# A nanobody against a Pseudobutyrivibrio anti-sigma factor antagonist

The starting design was a 126-residue nanobody set against a surface of helices and loops on an anti-sigma factor antagonist from Pseudobutyrivibrio. All structures and outcomes here were computed, and none was tested by experiment.

Target sequence: MTINEKIESDKIVLEVEGKIDSMTTPQLQDAILLSLQKMKNLEVDFAGVSYISSAGLRALLMGVKTAQSKQGSMVLLNVAEPVQEIFKMTGFSDIFVIK

Starting nanobody: QVQLVESGGGLVQAGDSLRLSCAASGRTSDDHLDGWFRQALGKEREFVAVIIEIVGRTYYTDSVKGRFTISRDNAKNTVYLQMNSLKPEDTAVYYCARINDLMFLVGRSTDLVDYWGQGTQVTVSS

Numbering is sequential along each chain, and residues belong to the binder unless marked as the target's.

In CDR1, D31 formed a salt bridge with target R58. In CDR2, I54 lay against target S54 and R58, while I52, V55, R57 and Y59 gathered around target M89 and T90. CDR3 placed D101 and M103 on target Y51, L102 against target L57 and I86, L105 on target M89, and V106 beside target P82 and E85.

## 1. D101G + M103W

In this binder, D101G + M103W sharply reduced predicted binding. Both original residues had touched target Y51, and M103 also met target P82 and I86. The variant had no reliable placement. Glycine may have loosened the loop, or tryptophan crowded the site.

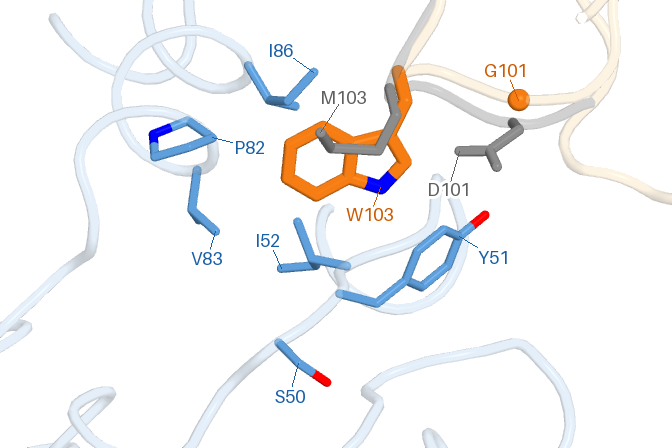
D101G + M103W near target Y51, P82 and I86, with old side chains gray, new ones orange and target residues blue. The close-ups each come from a single predicted structure, whose polar contacts are dashed; a bond that most other predictions lack is treated as absent in the text.

## 2. L102I + L105I

Relative to the baseline, still the starting design, L102I + L105I made a far poorer predicted binder. The leucines had covered target S53, L57, I86 and M89, and no dependable complex emerged without them. Isoleucine is similarly hydrophobic but branches nearer the backbone, so shape probably mattered at one or both sites.

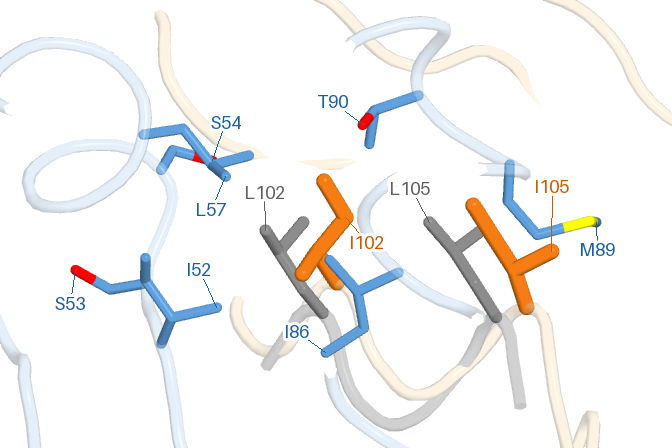
L102I + L105I laid onto the earlier pose, near target L57, I86 and M89.

## 3. I52L + R57S

Adding I52L + R57S was predicted to make binding much weaker. Both original residues had rested on target T90, and R57 hydrogen-bonded to the backbone of target K88. The new pose was uncertain, though serine was presumably too short to keep that bond.

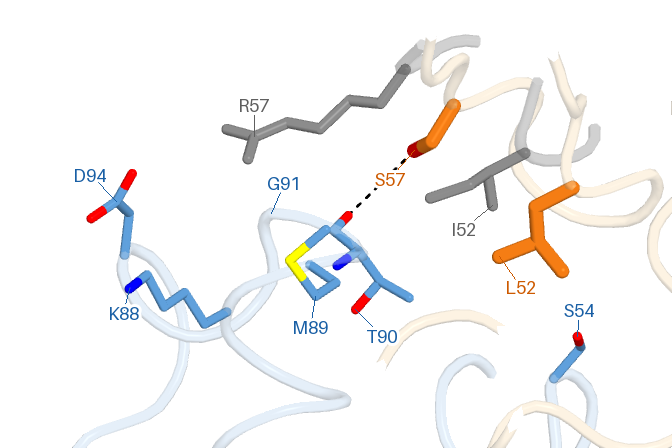
I52L + R57S near target K88, M89 and T90.

## 4. I54L + Y59F + M103Y

Modelled target engagement improved with I54L + Y59F + M103Y, which became the baseline. Y103 retained packing against target Y51 and I86 and added a hydrogen bond to the backbone of target I52. L54 left target S54 and R58 for the hydrophobic target L57 and F92. F59 stayed on target M89 but lost the backbone hydrogen bond. The new bond or the more nonpolar packing may have helped, but no swap was isolated.

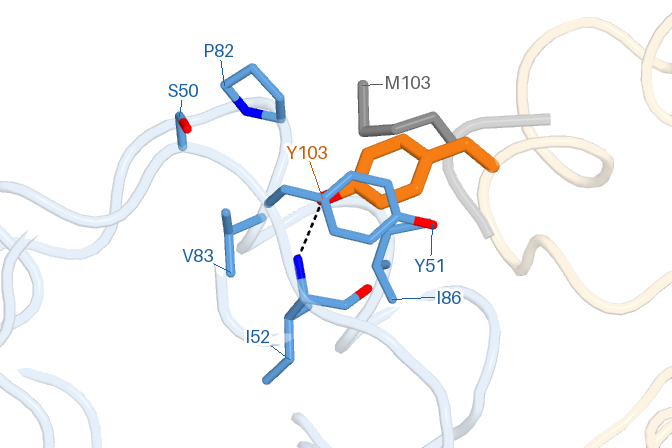
M103Y near target Y51, I52 and I86.

## 5. S29D + V106R

In this binder, S29D + V106R boosted predicted binding, and both swaps were kept. V106 had only grazed the surface, whereas R106 formed salt bridges with target E81 and E85 and lay along target P82 and I86. Charge pairing was the likely benefit, although an indirect effect of position 29, which had no lasting contact before or after, could not be excluded.

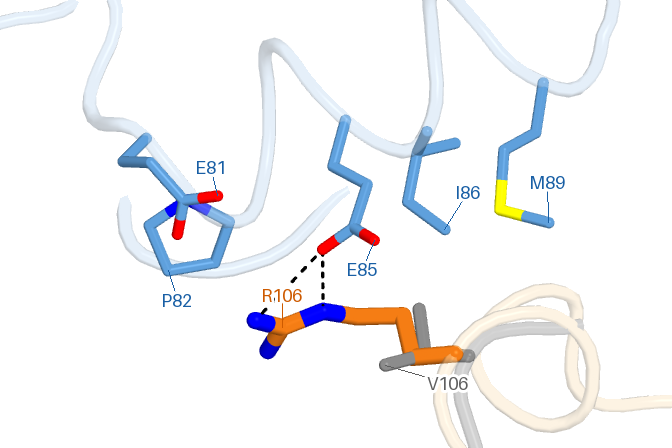
V106R near target E81, P82 and E85.

## 6. L54F + R57Y

Compared with the baseline, L54F + R57Y gave a much poorer binder in the model. The pose shifted, and F54 exchanged target L57 and F92 for target S54, A55 and R58. Y57 reached target F92 but lacked arginine's hydrogen bonds to the backbone of target K88 and M89, a plausible part of the cost.

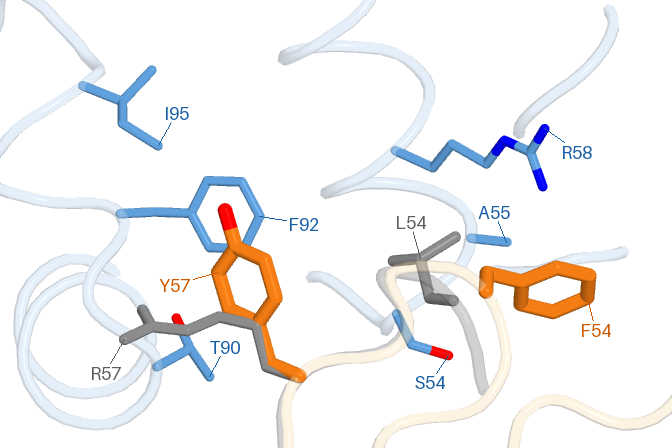
L54F + R57Y near target S54, R58 and F92, with the old binder laid onto the new pose.

## 7. R57G

Introducing R57G was expected to weaken binding. Glycine gave up those same backbone bonds and the packing against target T90 and G91. Elsewhere, D31 moved from target R58 toward target S22 and S53. This lone swap suggested that arginine helped anchor CDR2.

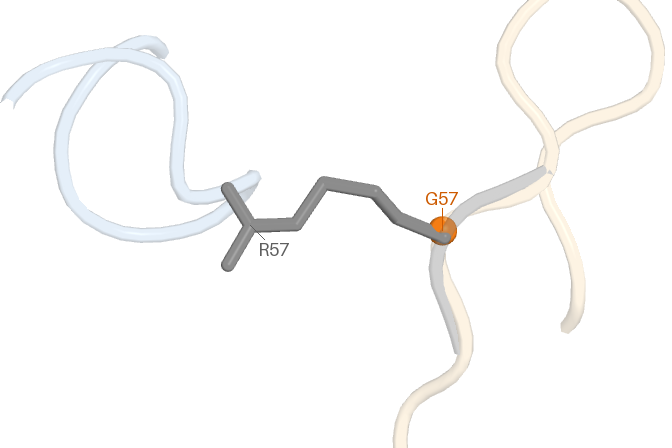
R57G, with the old binder laid onto the new pose and no target residue close enough to draw.

## 8. D101F

Computed engagement fell steeply with D101F. In the baseline, aspartate both touched and hydrogen-bonded to target Y51. Phenylalanine's side chain could not supply that bond, which may explain why no convincing pose appeared.

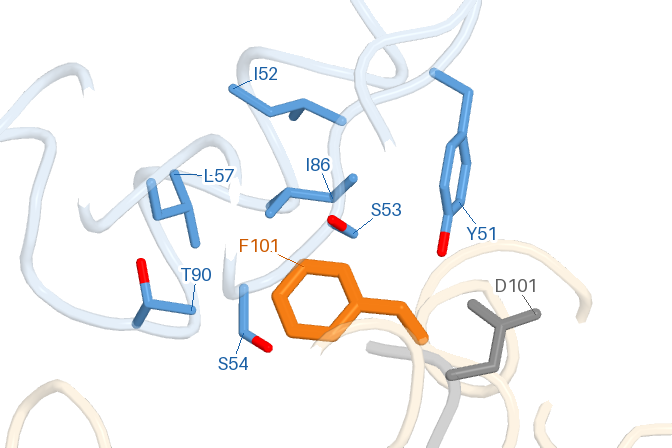
D101F near target Y51, I52 and S53.

## 9. D101Y + L102R

In this binder, D101Y + L102R greatly reduced predicted binding. The swaps replaced both the partner of target Y51 and the leucine against target L57 and I86, leaving the pose unresolved. Placing a charge against those nonpolar residues was probably costly, though tyrosine may also have hurt.

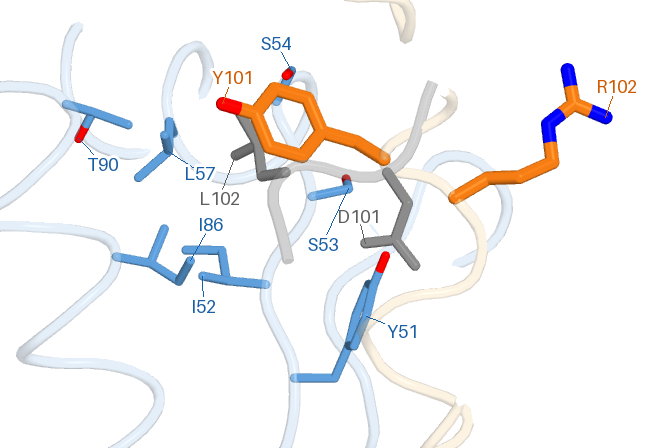
D101Y + L102R laid onto the earlier pose, near target Y51, L57 and I86.

## 10. D101M

Relative to the baseline, D101M made a far poorer predicted binder. Again, no trustworthy pose remained. Since flexible methionine fared like rigid phenylalanine, the site beside target Y51 seemed to prefer aspartate's small size or polarity.

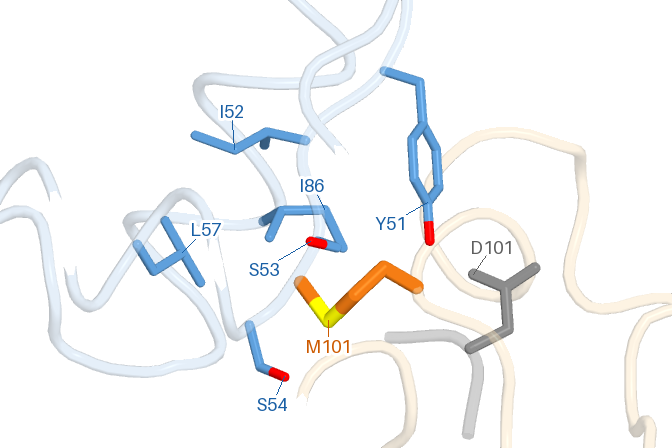
D101M near target Y51, I52 and S53.

## 11. D31K + R106G

Adding D31K + R106G was predicted to weaken binding greatly. K31 still touched target S54 but put a positive charge near target R58, formerly its position's salt-bridge partner. G106 lost the bridges to target E81 and E85. Both changes plausibly spoiled the charge match.

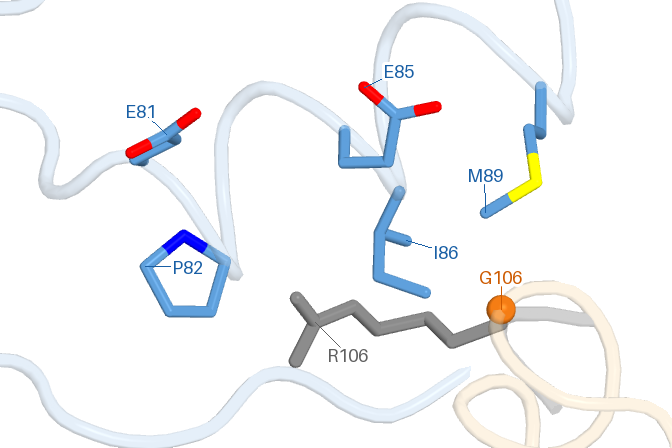
R106G near target E81, E85 and M89.

## 12. F59A + L105W

Modelled engagement dropped far below the baseline with F59A + L105W. A59 lost contact with target M89, while W105 kept it, bonded to its backbone and reached target T90. D31 also left target R58, and L54 left target L57. Tryptophan's added contacts apparently could not offset the losses.

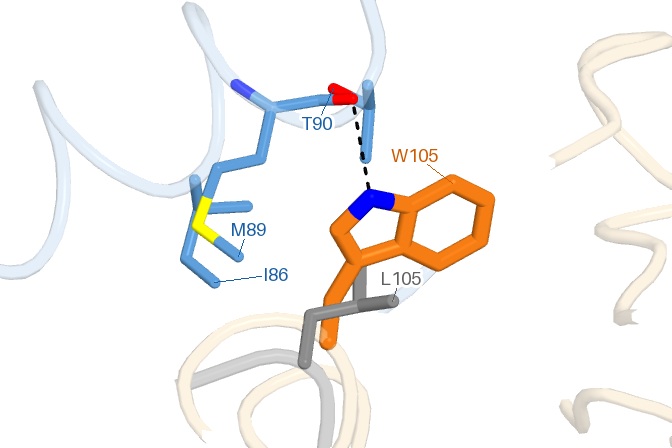
L105W near target I86, M89 and T90.

## 13. L112A

In this binder, L112A boosted predicted binding and joined the baseline. Neither side chain at this CDR3 position held a target contact, yet the pose shifted. D31 traded its salt bridge for hydrogen bonds to target S53 and the backbone of target S22, and I52 left target T90.

The effect was presumably indirect, perhaps through loop shape. The contacts did not explain it, since the same D31 exchange had appeared in poorer designs.

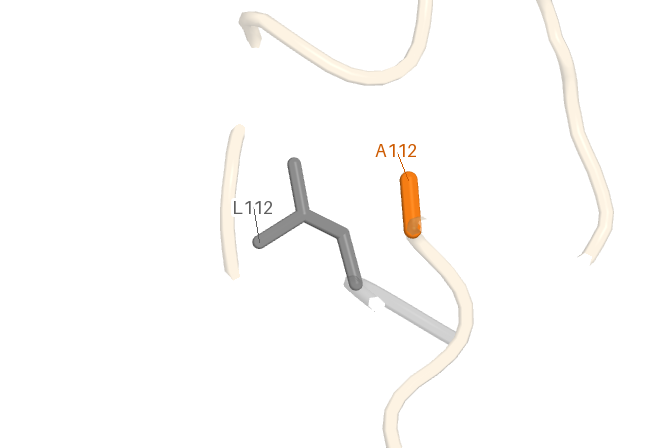
L112A, with no target residue close enough to draw.

## 14. D31L + F59Y + D101N

Against the new baseline, D31L + F59Y + D101N made a much poorer predicted binder. D31 had hydrogen-bonded to target S22, S53, S54 and A55. In a shifted pose, L31 bonded to target S54 through its own backbone and lay against target L57 and F92. Y59 regained the backbone bond to target M89, while N101, like D101 in this baseline, only brushed target Y51. Losing aspartate's network at position 31 seemed the likeliest cause.

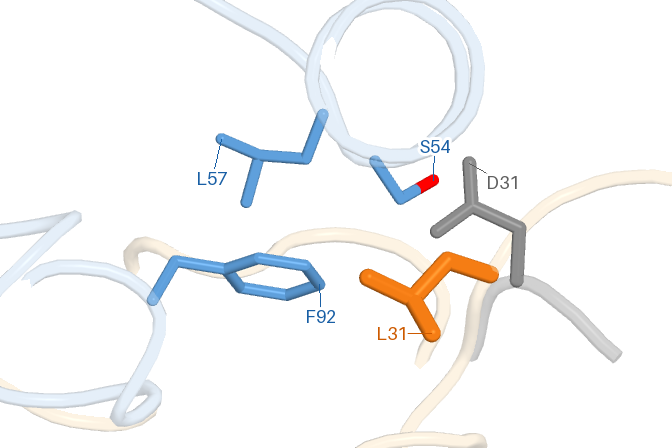
D31L near target S54, L57 and F92, with the old binder laid onto the new pose.

## 15. D31L + F59H

Adding D31L + F59H was expected to make binding far weaker. The pose shifted and L31 made the same contacts as in design 14, while H59 bonded to the backbone of target M89. A large loss thus did not require D101N, though positions 31 and 59 remained unseparated.

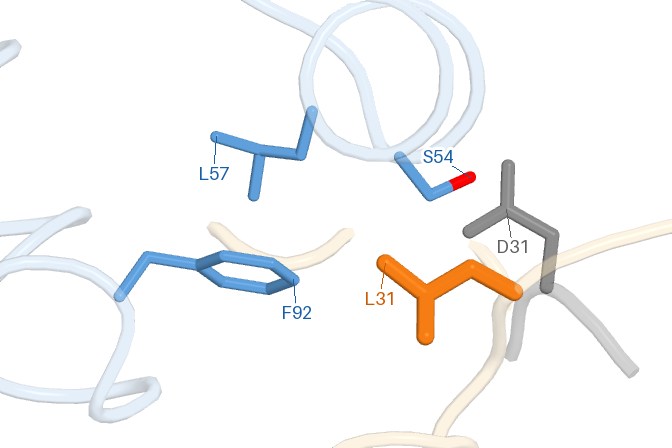
D31L beside target S54, L57 and F92, with the old binder overlaid on the new pose.

## 16. D30E + Y103H + L105V

Computed engagement was greatly reduced by D30E + Y103H + L105V. Y103 had spanned target Y51, P82, I86 and M89 and bonded to the backbone of target P82. L105 had rested on target M89, while D30 was peripheral. No pose was secure, perhaps because the smaller CDR3 side chains underfilled the patch.

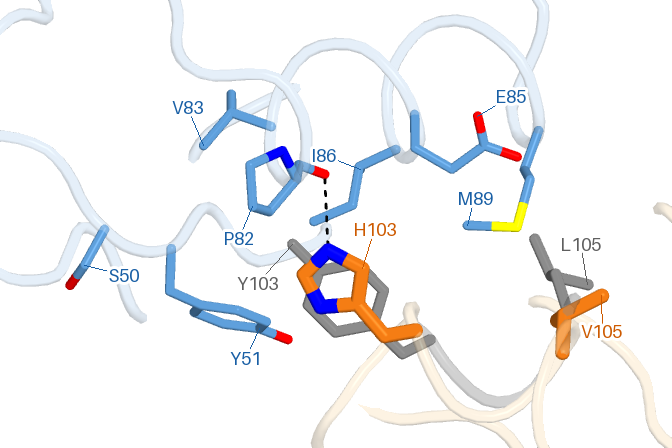
Y103H + L105V near target Y51, P82, I86 and M89.

## 17. Y103F + L105N

In this binder, Y103F + L105N severely reduced predicted binding. As the pose shifted, F103 lost steady contact, and N105 left target M89 and merely skimmed target I86. The missing hydroxyl, the polar replacement for leucine, or both may have released this part of CDR3.

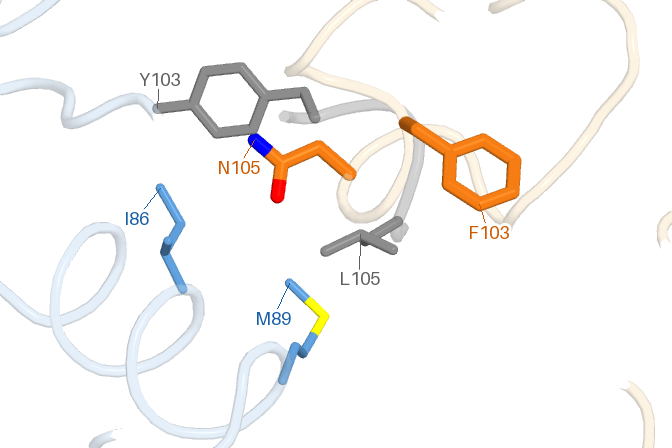
Y103F + L105N near target I86 and M89, with the old binder laid onto the new pose.

## What the target favored

The best was design 13, which carried S29D + I54L + Y59F + M103Y + V106R + L112A and was predicted to bind far better than the start, with a confidently modelled interface.

Final nanobody: QVQLVESGGGLVQAGDSLRLSCAASGRTDDDHLDGWFRQALGKEREFVAVIIELVGRTFYTDSVKGRFTISRDNAKNTVYLQMNSLKPEDTAVYYCARINDLYFLRGRSTDAVDYWGQGTQVTVSS

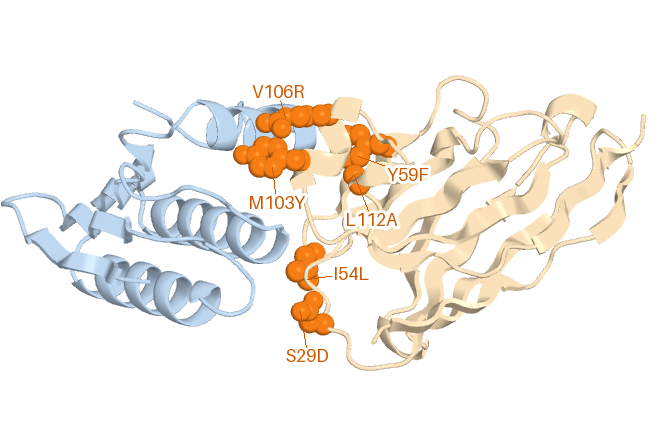
The final complex, with the target pale blue, the binder pale orange and side chains that differ from the start as orange spheres.

The predictions favored a hydrophobic center bordered by polar anchors. Leucines at 102 and 105 and tyrosine at 103 covered target Y51, L57, I86 and M89. Nonpolar L54, V55 and F59 extended the packing to target A55, F92 and T90. Around them, the preferred residues were aspartate at 31 for the target's serines, arginine at 57 for the backbone near target T90, and arginine at 106 for target E85. Aspartate also remained the best option tried at 101, despite little final contact.

The predictions disfavored large hydrophobic residues at 101 and glycine at 57. With less certainty, because the swaps came in groups, they also argued against replacing D31 or R106 and against altering the shape or polarity of L102, Y103 and L105.